Engineer: The binder covers a mostly helical patch of the sulfur reduction protein DsrE from Micrococcaceae, along with neighboring strands and loops.

The target sequence is: MNHHLLLHLAGTGDGPQPNLEMAARIARNARAELPDWTIELVVQGPQVALLATGSELAQEVVSLVDAGFIVSACANSLRSAAVDGEGLAAGVRIVSAAVARLATAQMDGAAYIRV

The starting design, a 94-residue minibinder, is: SSNPLALSEEELEALVALLLAFEAEGPPTLEEMFAFFEENIPKLPMSPRGKQVMVNTGENLIDYYRDGNGEDELEILIAALEEKVEAKRAERAQ

Predicted starting complex, target first:
């Protein structure tokens, strides 16, 4: 059985709310303890803009993808944030809706953590 | 598939039925949406793990309603689950 961990980042990242940098750190820490697991970061809400090639976190995003993490962006969030899907960092996936991706993966046995 | 953590066809059917009931009731406020899931998820005929999957899903769905996109996301979710039910049915028929 292939184990799959979903890390769900939602919200703005303002103030005490978790942000993409924290989600990346959590993903890397999880990988260290779960080396054979598939780890997928699902980003919903305004922070999808940080997944773009020109963002201040673009290098961190590329680094996650290169390290073998799955990074998934909610298409509806990209539209709401006016982010062009073609402007996303290389290897970022687009899912039609984060809720549907998260639900169907859990129904297939994935573990779920909201960051 | 021999994944013991995957939900069964019957569990998926129950989740589809719950989401269709949510859609039909159309709770008008976020508070009423939370109340719908709080009342109905415990009644689902499934394991605590399956109920937790629906708790997580309900909370995530309500986030879309908070952002004004809930109806579109609900439709996408229902369609995705119906597809999984049909896939399970096809496997059983073989």
């Amino acid at each position: 059985m292939n184990h799959h961990l979903l890390l769900h980042l939602a919200g703005t990242g303002d103030g005490p709310q978790p942000n993409l940098e924290m989600a990346a750190r959590i993903a890397r820490n999880a990988r260290a303890e779960l080396p054979d697991w598939t780890i997928e970061l699902v980003v919903q809400g305004p922070q999808v803009a940080l997944l773009a090639t020109g963002s201040e976190l673009a290098q961190e995003v590329v680094s996650l993808v290169d390290a073998g993490f799955i990074v998934s962006a909610c298409a509806n969030s990209l539209r709401s944030a006016a982010v062009d899907g073609e402007g996303l960092a290389a290897g970022v996936r687009i899912v039609s809706a984060a809720v549907a991706r998260l639900a169907t993966a859990q129904m297939d046995g994935a573990a779920y953590i909201r960051v | 598939s021999s994944n013991p953590l995957a939900l069964s066809e019957e569990e998926l059917e129950a989740l589809v039925a719950l989401l269709l009931a949510f859609e039909a009731e159309g709770p008008p406020t976020l508070e009423e949406m939370f109340a719908f899931f709080e009342e109905n998820i415990p009644k689902l005929p499934m394991s605590p793990r399956g109920k937790q999957v629906m708790v997580n899903t309900g909370e995530n769905l309500i986030d879309y309603y908070r952002d004004g996109n809930g109806e579109d996301e609900l439709e996408i979710l229902i369609a995705a689950l119906e597809e999984k039910v049909e896939a399970k049915r096809a496997e059983r028929a073989q």

How do they meet?

Analyst: Mainly through the binder's N-terminal loop and helices 3 and 4, with some contact from helix 1. All structures and binding outcomes here are computed, not measured. Each variant is compared with the parent, the best design so far.

Engineer: N56L replaces a helix 3 asparagine that hydrogen-bonds to target Q106 and rests against Y112. Variant and parent are predicted to bind about equally: true or false?

Analyst: False; predicted binding is worse. Leucine still meets target Y112 but cannot hydrogen-bond to Q106, and binder R49 loses bonds to the target backbone. The amide probably supplies a useful polar link.

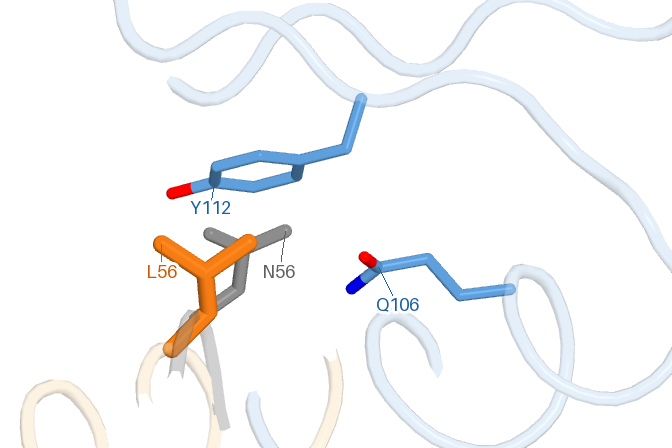
N56L is shown beside target Q106 and Y112, with the old side chain gray, the new one orange and target residues blue. Throughout, dashed lines are the polar contacts of just the one model drawn; the discussion ignores those that don't recur across predictions.

Engineer: N3Y comes with E73L. Binder loop residue N3 touches target M1 and bonds to the D108 backbone; E73, in helix 4, hydrogen-bonds to target N76. Does this variant bind less or more avidly?

Analyst: Far less avidly, by prediction. Y3 finds no stable contact, while L73 lies against target N76 and A97 without the hydrogen bond. Either lost polar link could matter.

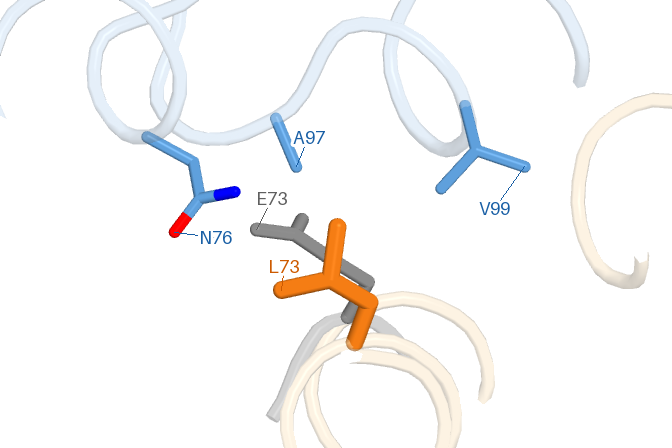
E73L is shown with target N76, A97 and V99.

Engineer: N60H changes a helix 3 residue that hydrogen-bonds to target Y112. Does binding get worse or better?

Analyst: Much worse, the predictions say. Histidine contacts target H8, V99 and L102 but drops the Y112 bond. The larger ring may fit poorly where the amide could satisfy a polar partner.

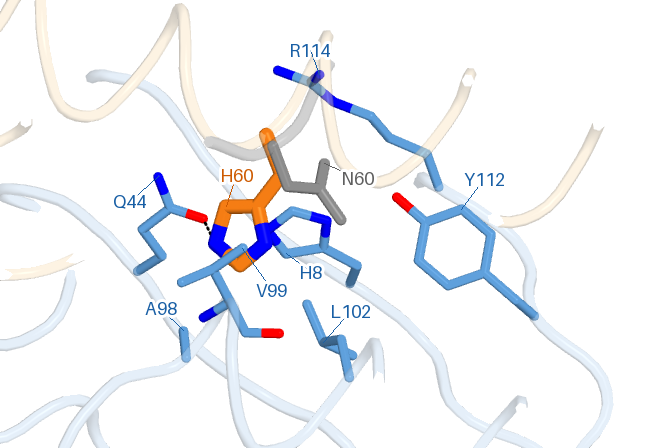
N60H appears among target H8, V99, L102 and Y112.

Engineer: A6S adds a hydroxyl to a loop alanine lying against target D108. Is it true that predicted binding stays about equal?

Analyst: No, it is predicted to weaken. Serine only grazes target M107 and D108, and binder E73 takes over Y64's bonds to the target backbone. The hydroxyl may cost some solvation without gaining a partner.

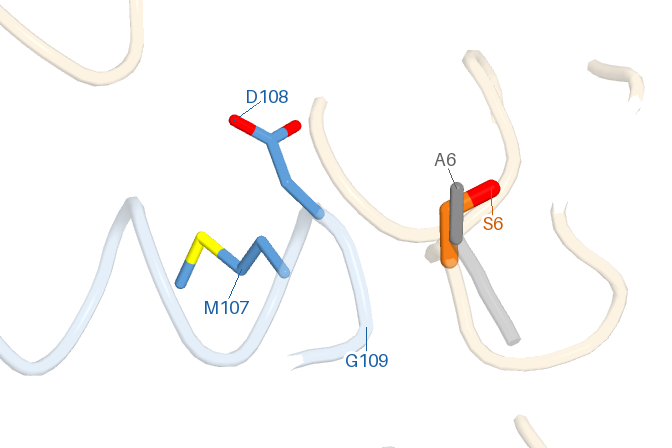
A6S is drawn near target M107, D108 and G109.

Engineer: L15A shortens a helix 1 leucine that contacts target M107. Is binding less or more avid?

Analyst: More avid, by prediction, so L15A is carried forward in the parent. Alanine scarcely reaches target M107. Elsewhere, binder D72 gains a hydrogen bond to target N76, while binder Y64 loses its backbone bonds to target A98 and V99. The binder may settle differently, but the contacts don't clearly explain the gain.

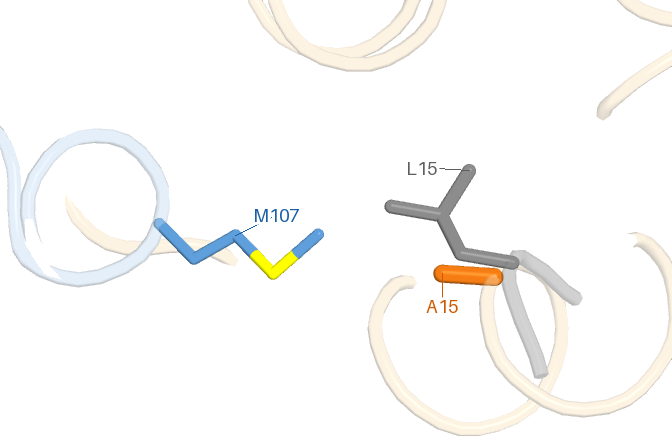
L15A is shown next to target M107.

Engineer: V53E is paired with K84I. V53, in helix 3, sits against target Q106 and M107; K84, in helix 4, touches target T104 and forms a salt bridge with D108. Worse or better?

Analyst: Far worse in predicted binding. E53 keeps only target Q106, and I84 only T104. Putting a charge beside methionine and removing a salt bridge could both hurt, and their effects can't be separated.

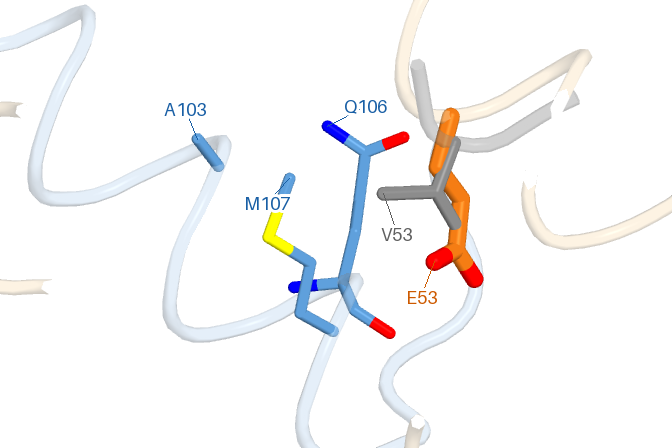
V53E appears with target A103, Q106 and M107.

Engineer: N56V comes with L81Y. Binder N56 bonds to target Q106, and L81, in helix 4, contacts target M107. Predicted binding matches the parent's: true or false?

Analyst: False; it is predicted to be far weaker. V56 touches target Y112 without bonding to Q106, and Y81 still meets target M107, though binder V53 no longer does. The missing bond echoes N56L, but the tyrosine's bulk may contribute.

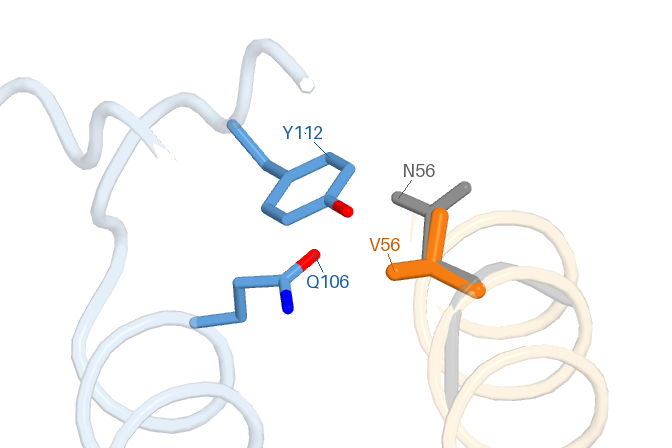
N56V is drawn beside target Q106 and Y112.

Engineer: Take A6K with Y64F. Binder A6 touches target D108, and Y64, in helix 3, lies against target Q44, C74, A98 and V99. Less or more avid?

Analyst: About equally avid in the predictions, so the parent stays. K6 retains target D108, and F64 retains the tyrosine's neighbors except C74. The tyrosine hydroxyl seems dispensable in this pairing.

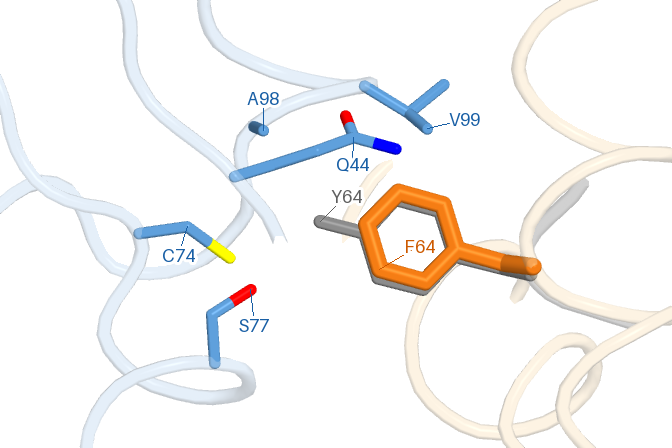
Y64F is shown among target Q44, C74, A98 and V99.

Engineer: R49H replaces a helix 3 arginine that hydrogen-bonds to the target backbone at Q106, G109 and A110. Does binding worsen or improve?

Analyst: Neither is expected. Histidine keeps only the Q106 bond, while binder Y64 regains its bonds to the target backbone. Those changes may offset each other.

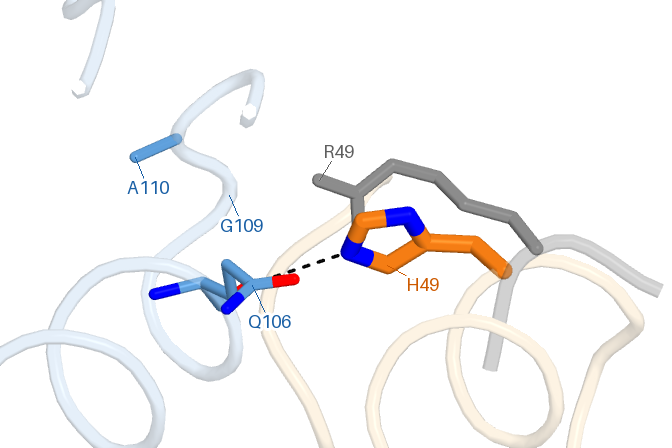
R49H appears beside target Q106, G109 and A110.

Engineer: N60W replaces the asparagine that, in this parent, bonds to target Y112 and R114. Is it true that predicted binding is about unchanged?

Analyst: No, predicted binding is much worse. Tryptophan touches target H8, V99, L102, A103 and Q106, and even bonds to Y112, though not R114. Together with N60H, this suggests that bulky rings fit poorly here, however much surface they touch.

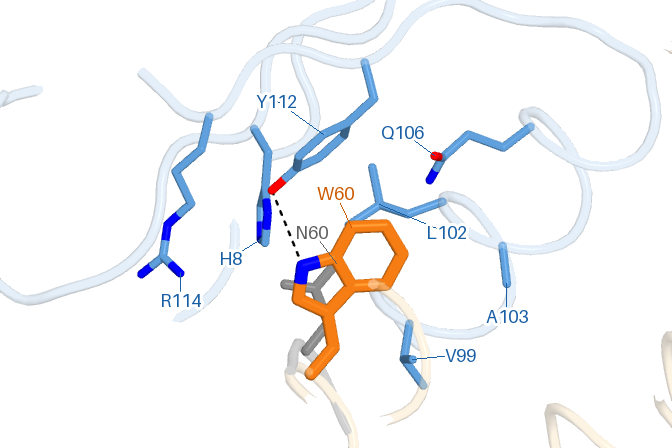
N60W is drawn with target H8, V99, L102, Y112 and R114.

Engineer: A80H enlarges a helix 4 alanine that just brushes target T104. Does the variant bind less or more avidly?

Analyst: About equally, as modelled. Histidine only skims target S96, A100 and T104, so this position probably contributes little.

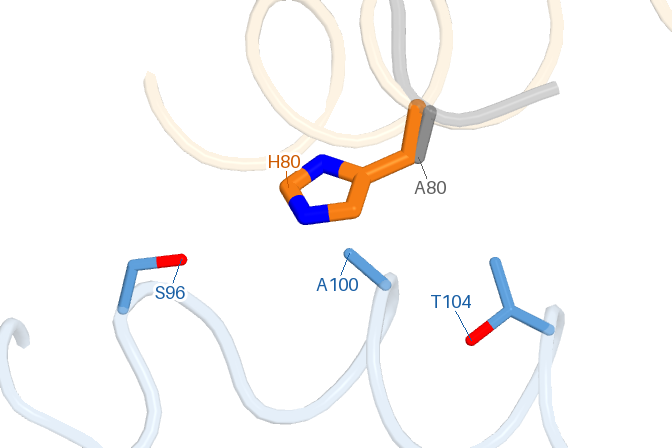
A80H is shown near target S96, A100 and T104.

Engineer: N60S comes with D72L. Binder N60 bonds to target Y112 and R114, and D72, in helix 4, to target N76. Worse or better?

Analyst: Neither, by prediction. S60 hydrogen-bonds to target Q44 and touches V99, L72 rests against target N76, and binder N69 gains a bond to target S80. A small polar residue at 60 can apparently find other partners, though D72L could mask a cost.

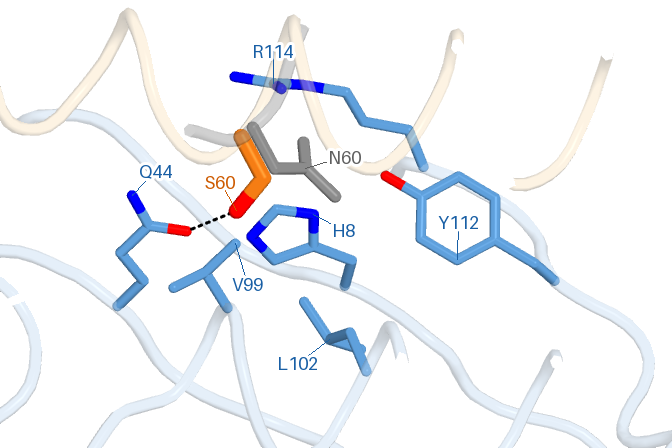
N60S appears with target Q44, V99, Y112 and R114.

Engineer: E73K reverses the charge of a residue that bonds to target N76 and touches A97 and V99. Predicted binding is about equal: true or false?

Analyst: True. Lysine contacts target N76 and A97, loses the hydrogen bond and sits near the similarly charged R79. Binder Y64's restored bonds to the target backbone may compensate.

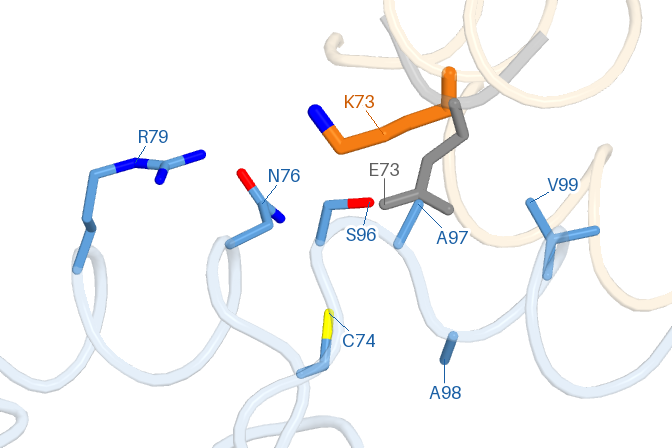
E73K is drawn among target N76, R79, A97 and V99.

Engineer: P4D replaces a loop proline that touches target M1. Less or more avid?

Analyst: Computed binding is about the same. Aspartate makes no lasting target contact, which suggests that the proline's contact is worth little.

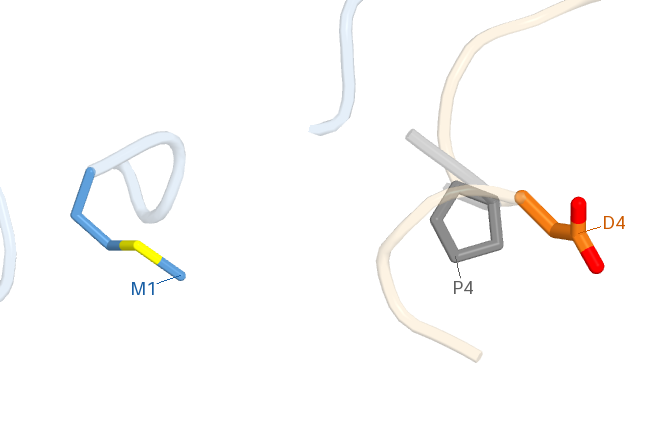
P4D is shown with target M1.

Engineer: A6W puts a large ring where the loop alanine meets target D108. Does binding get worse or better?

Analyst: Far worse, as predicted. Tryptophan still touches D108, but binder N3 loses its bond to that residue's backbone, and binder L7 loses its backbone pairing with target M107. The rigid ring probably displaces the loop, whereas flexible lysine, tolerated alongside Y64F, may bend aside.

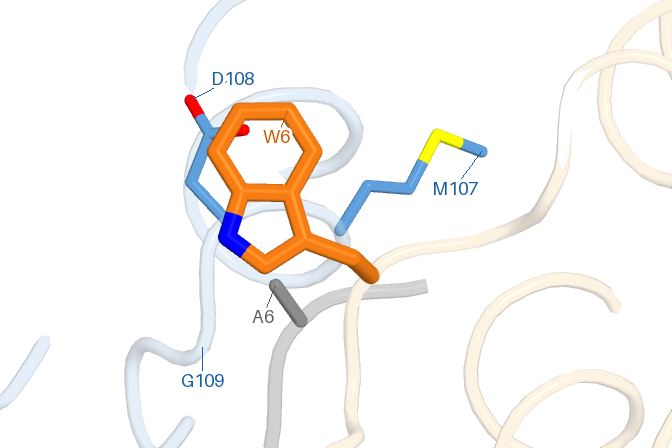
A6W appears beside target M107, D108 and G109.

Engineer: L5F is paired with L77Y. Loop residue L5 rests on target G109, and L77, in helix 4, on target A100. Is it true that predicted binding holds level?

Analyst: No, it is predicted to fall sharply. F5 touches target M1 and G109, while Y77 trades target A100 for V99, A103 and M107. Binder R49 also loses its bond to target G109. Crowding is plausible, but neither edit can be singled out.

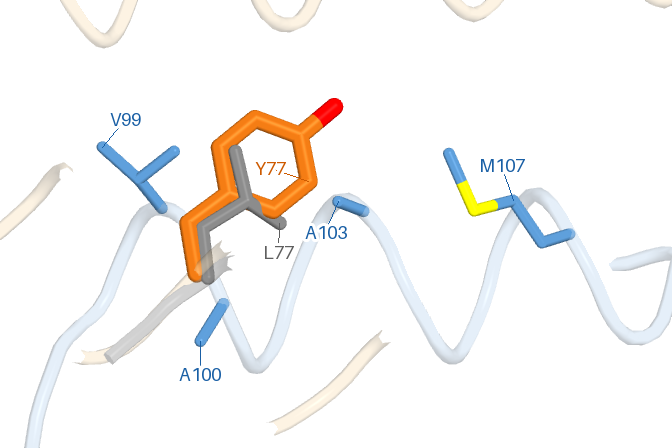
L77Y is drawn with target V99, A100, A103 and M107.

Engineer: Y64A comes with E73S. Binder Y64 contacts target Q44, C74, A98 and V99; E73 bonds to target N76 and touches A97 and V99. Less or more avid?

Analyst: More avid in the predictions, and both edits are kept. A64 hardly reaches target Q44, while S73 preserves the bond to target N76. Binder N60 now hydrogen-bonds to target H8 and, through its backbone, to Q44. Smaller side chains may let helix 3 seat better, though the credit belongs to the pair.

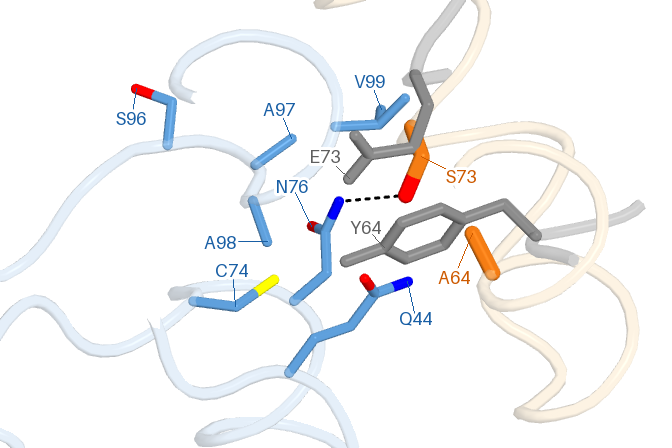
Y64A and E73S are shown with target Q44, C74, N76, A97 and V99.

Engineer: Which design ranks highest overall?

Analyst: The one carrying L15A, Y64A and E73S, which is predicted to bind far better than the start, with a confidently modelled interface.

Its sequence is: SSNPLALSEEELEAAVALLLAFEAEGPPTLEEMFAFFEENIPKLPMSPRGKQVMVNTGENLIDAYRDGNGEDSLEILIAALEEKVEAKRAERAQ

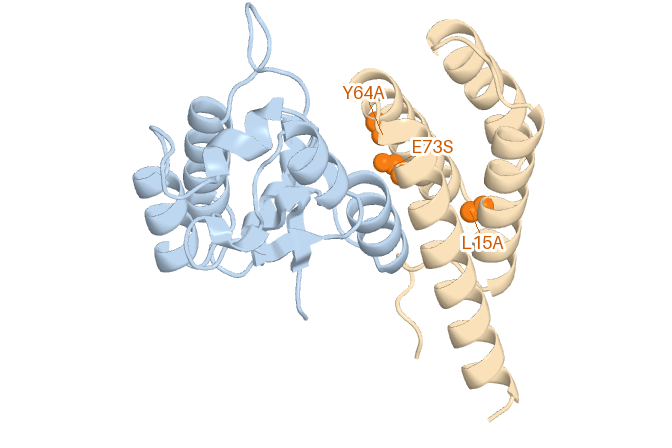
The whole final complex is shown with the target pale blue, the binder pale orange and side chains that differ from the start as orange spheres.

Engineer: What does this target want from a binder?

Analyst: The predictions favor compact polar side chains on helix 3: asparagine at 56 for target Q106, and asparagine, or possibly serine, at 60 near target H8, Q44 and Y112. They also favor alanine at 15, and alanine at 64 together with serine at 73.

In the best model, binder L7, L12, V53 and L81 surround target M107 with aliphatic side chains, while binder L77 covers target V99 and A100. Binder D63 and K84 form salt bridges with target R114 and D108, respectively. None of these is edited alone, so their individual worth is uncertain. The N-terminal loop holds the target backbone through N3 and L7, and alanine suits position 6 better than serine or tryptophan. Binder positions 4, 49 and 80 tolerate the substitutions tried.

The predictions disfavor rings at 60 and hydrophobic replacements at 56. Paired edits also suggest caution with aromatics at 3, 5, 77 and 81, a negative charge at 53, leucine at 73 and loss of the lysine at 84. Overall, they favor modest side chains that preserve hydrogen bonds over large ones that simply touch more of the target.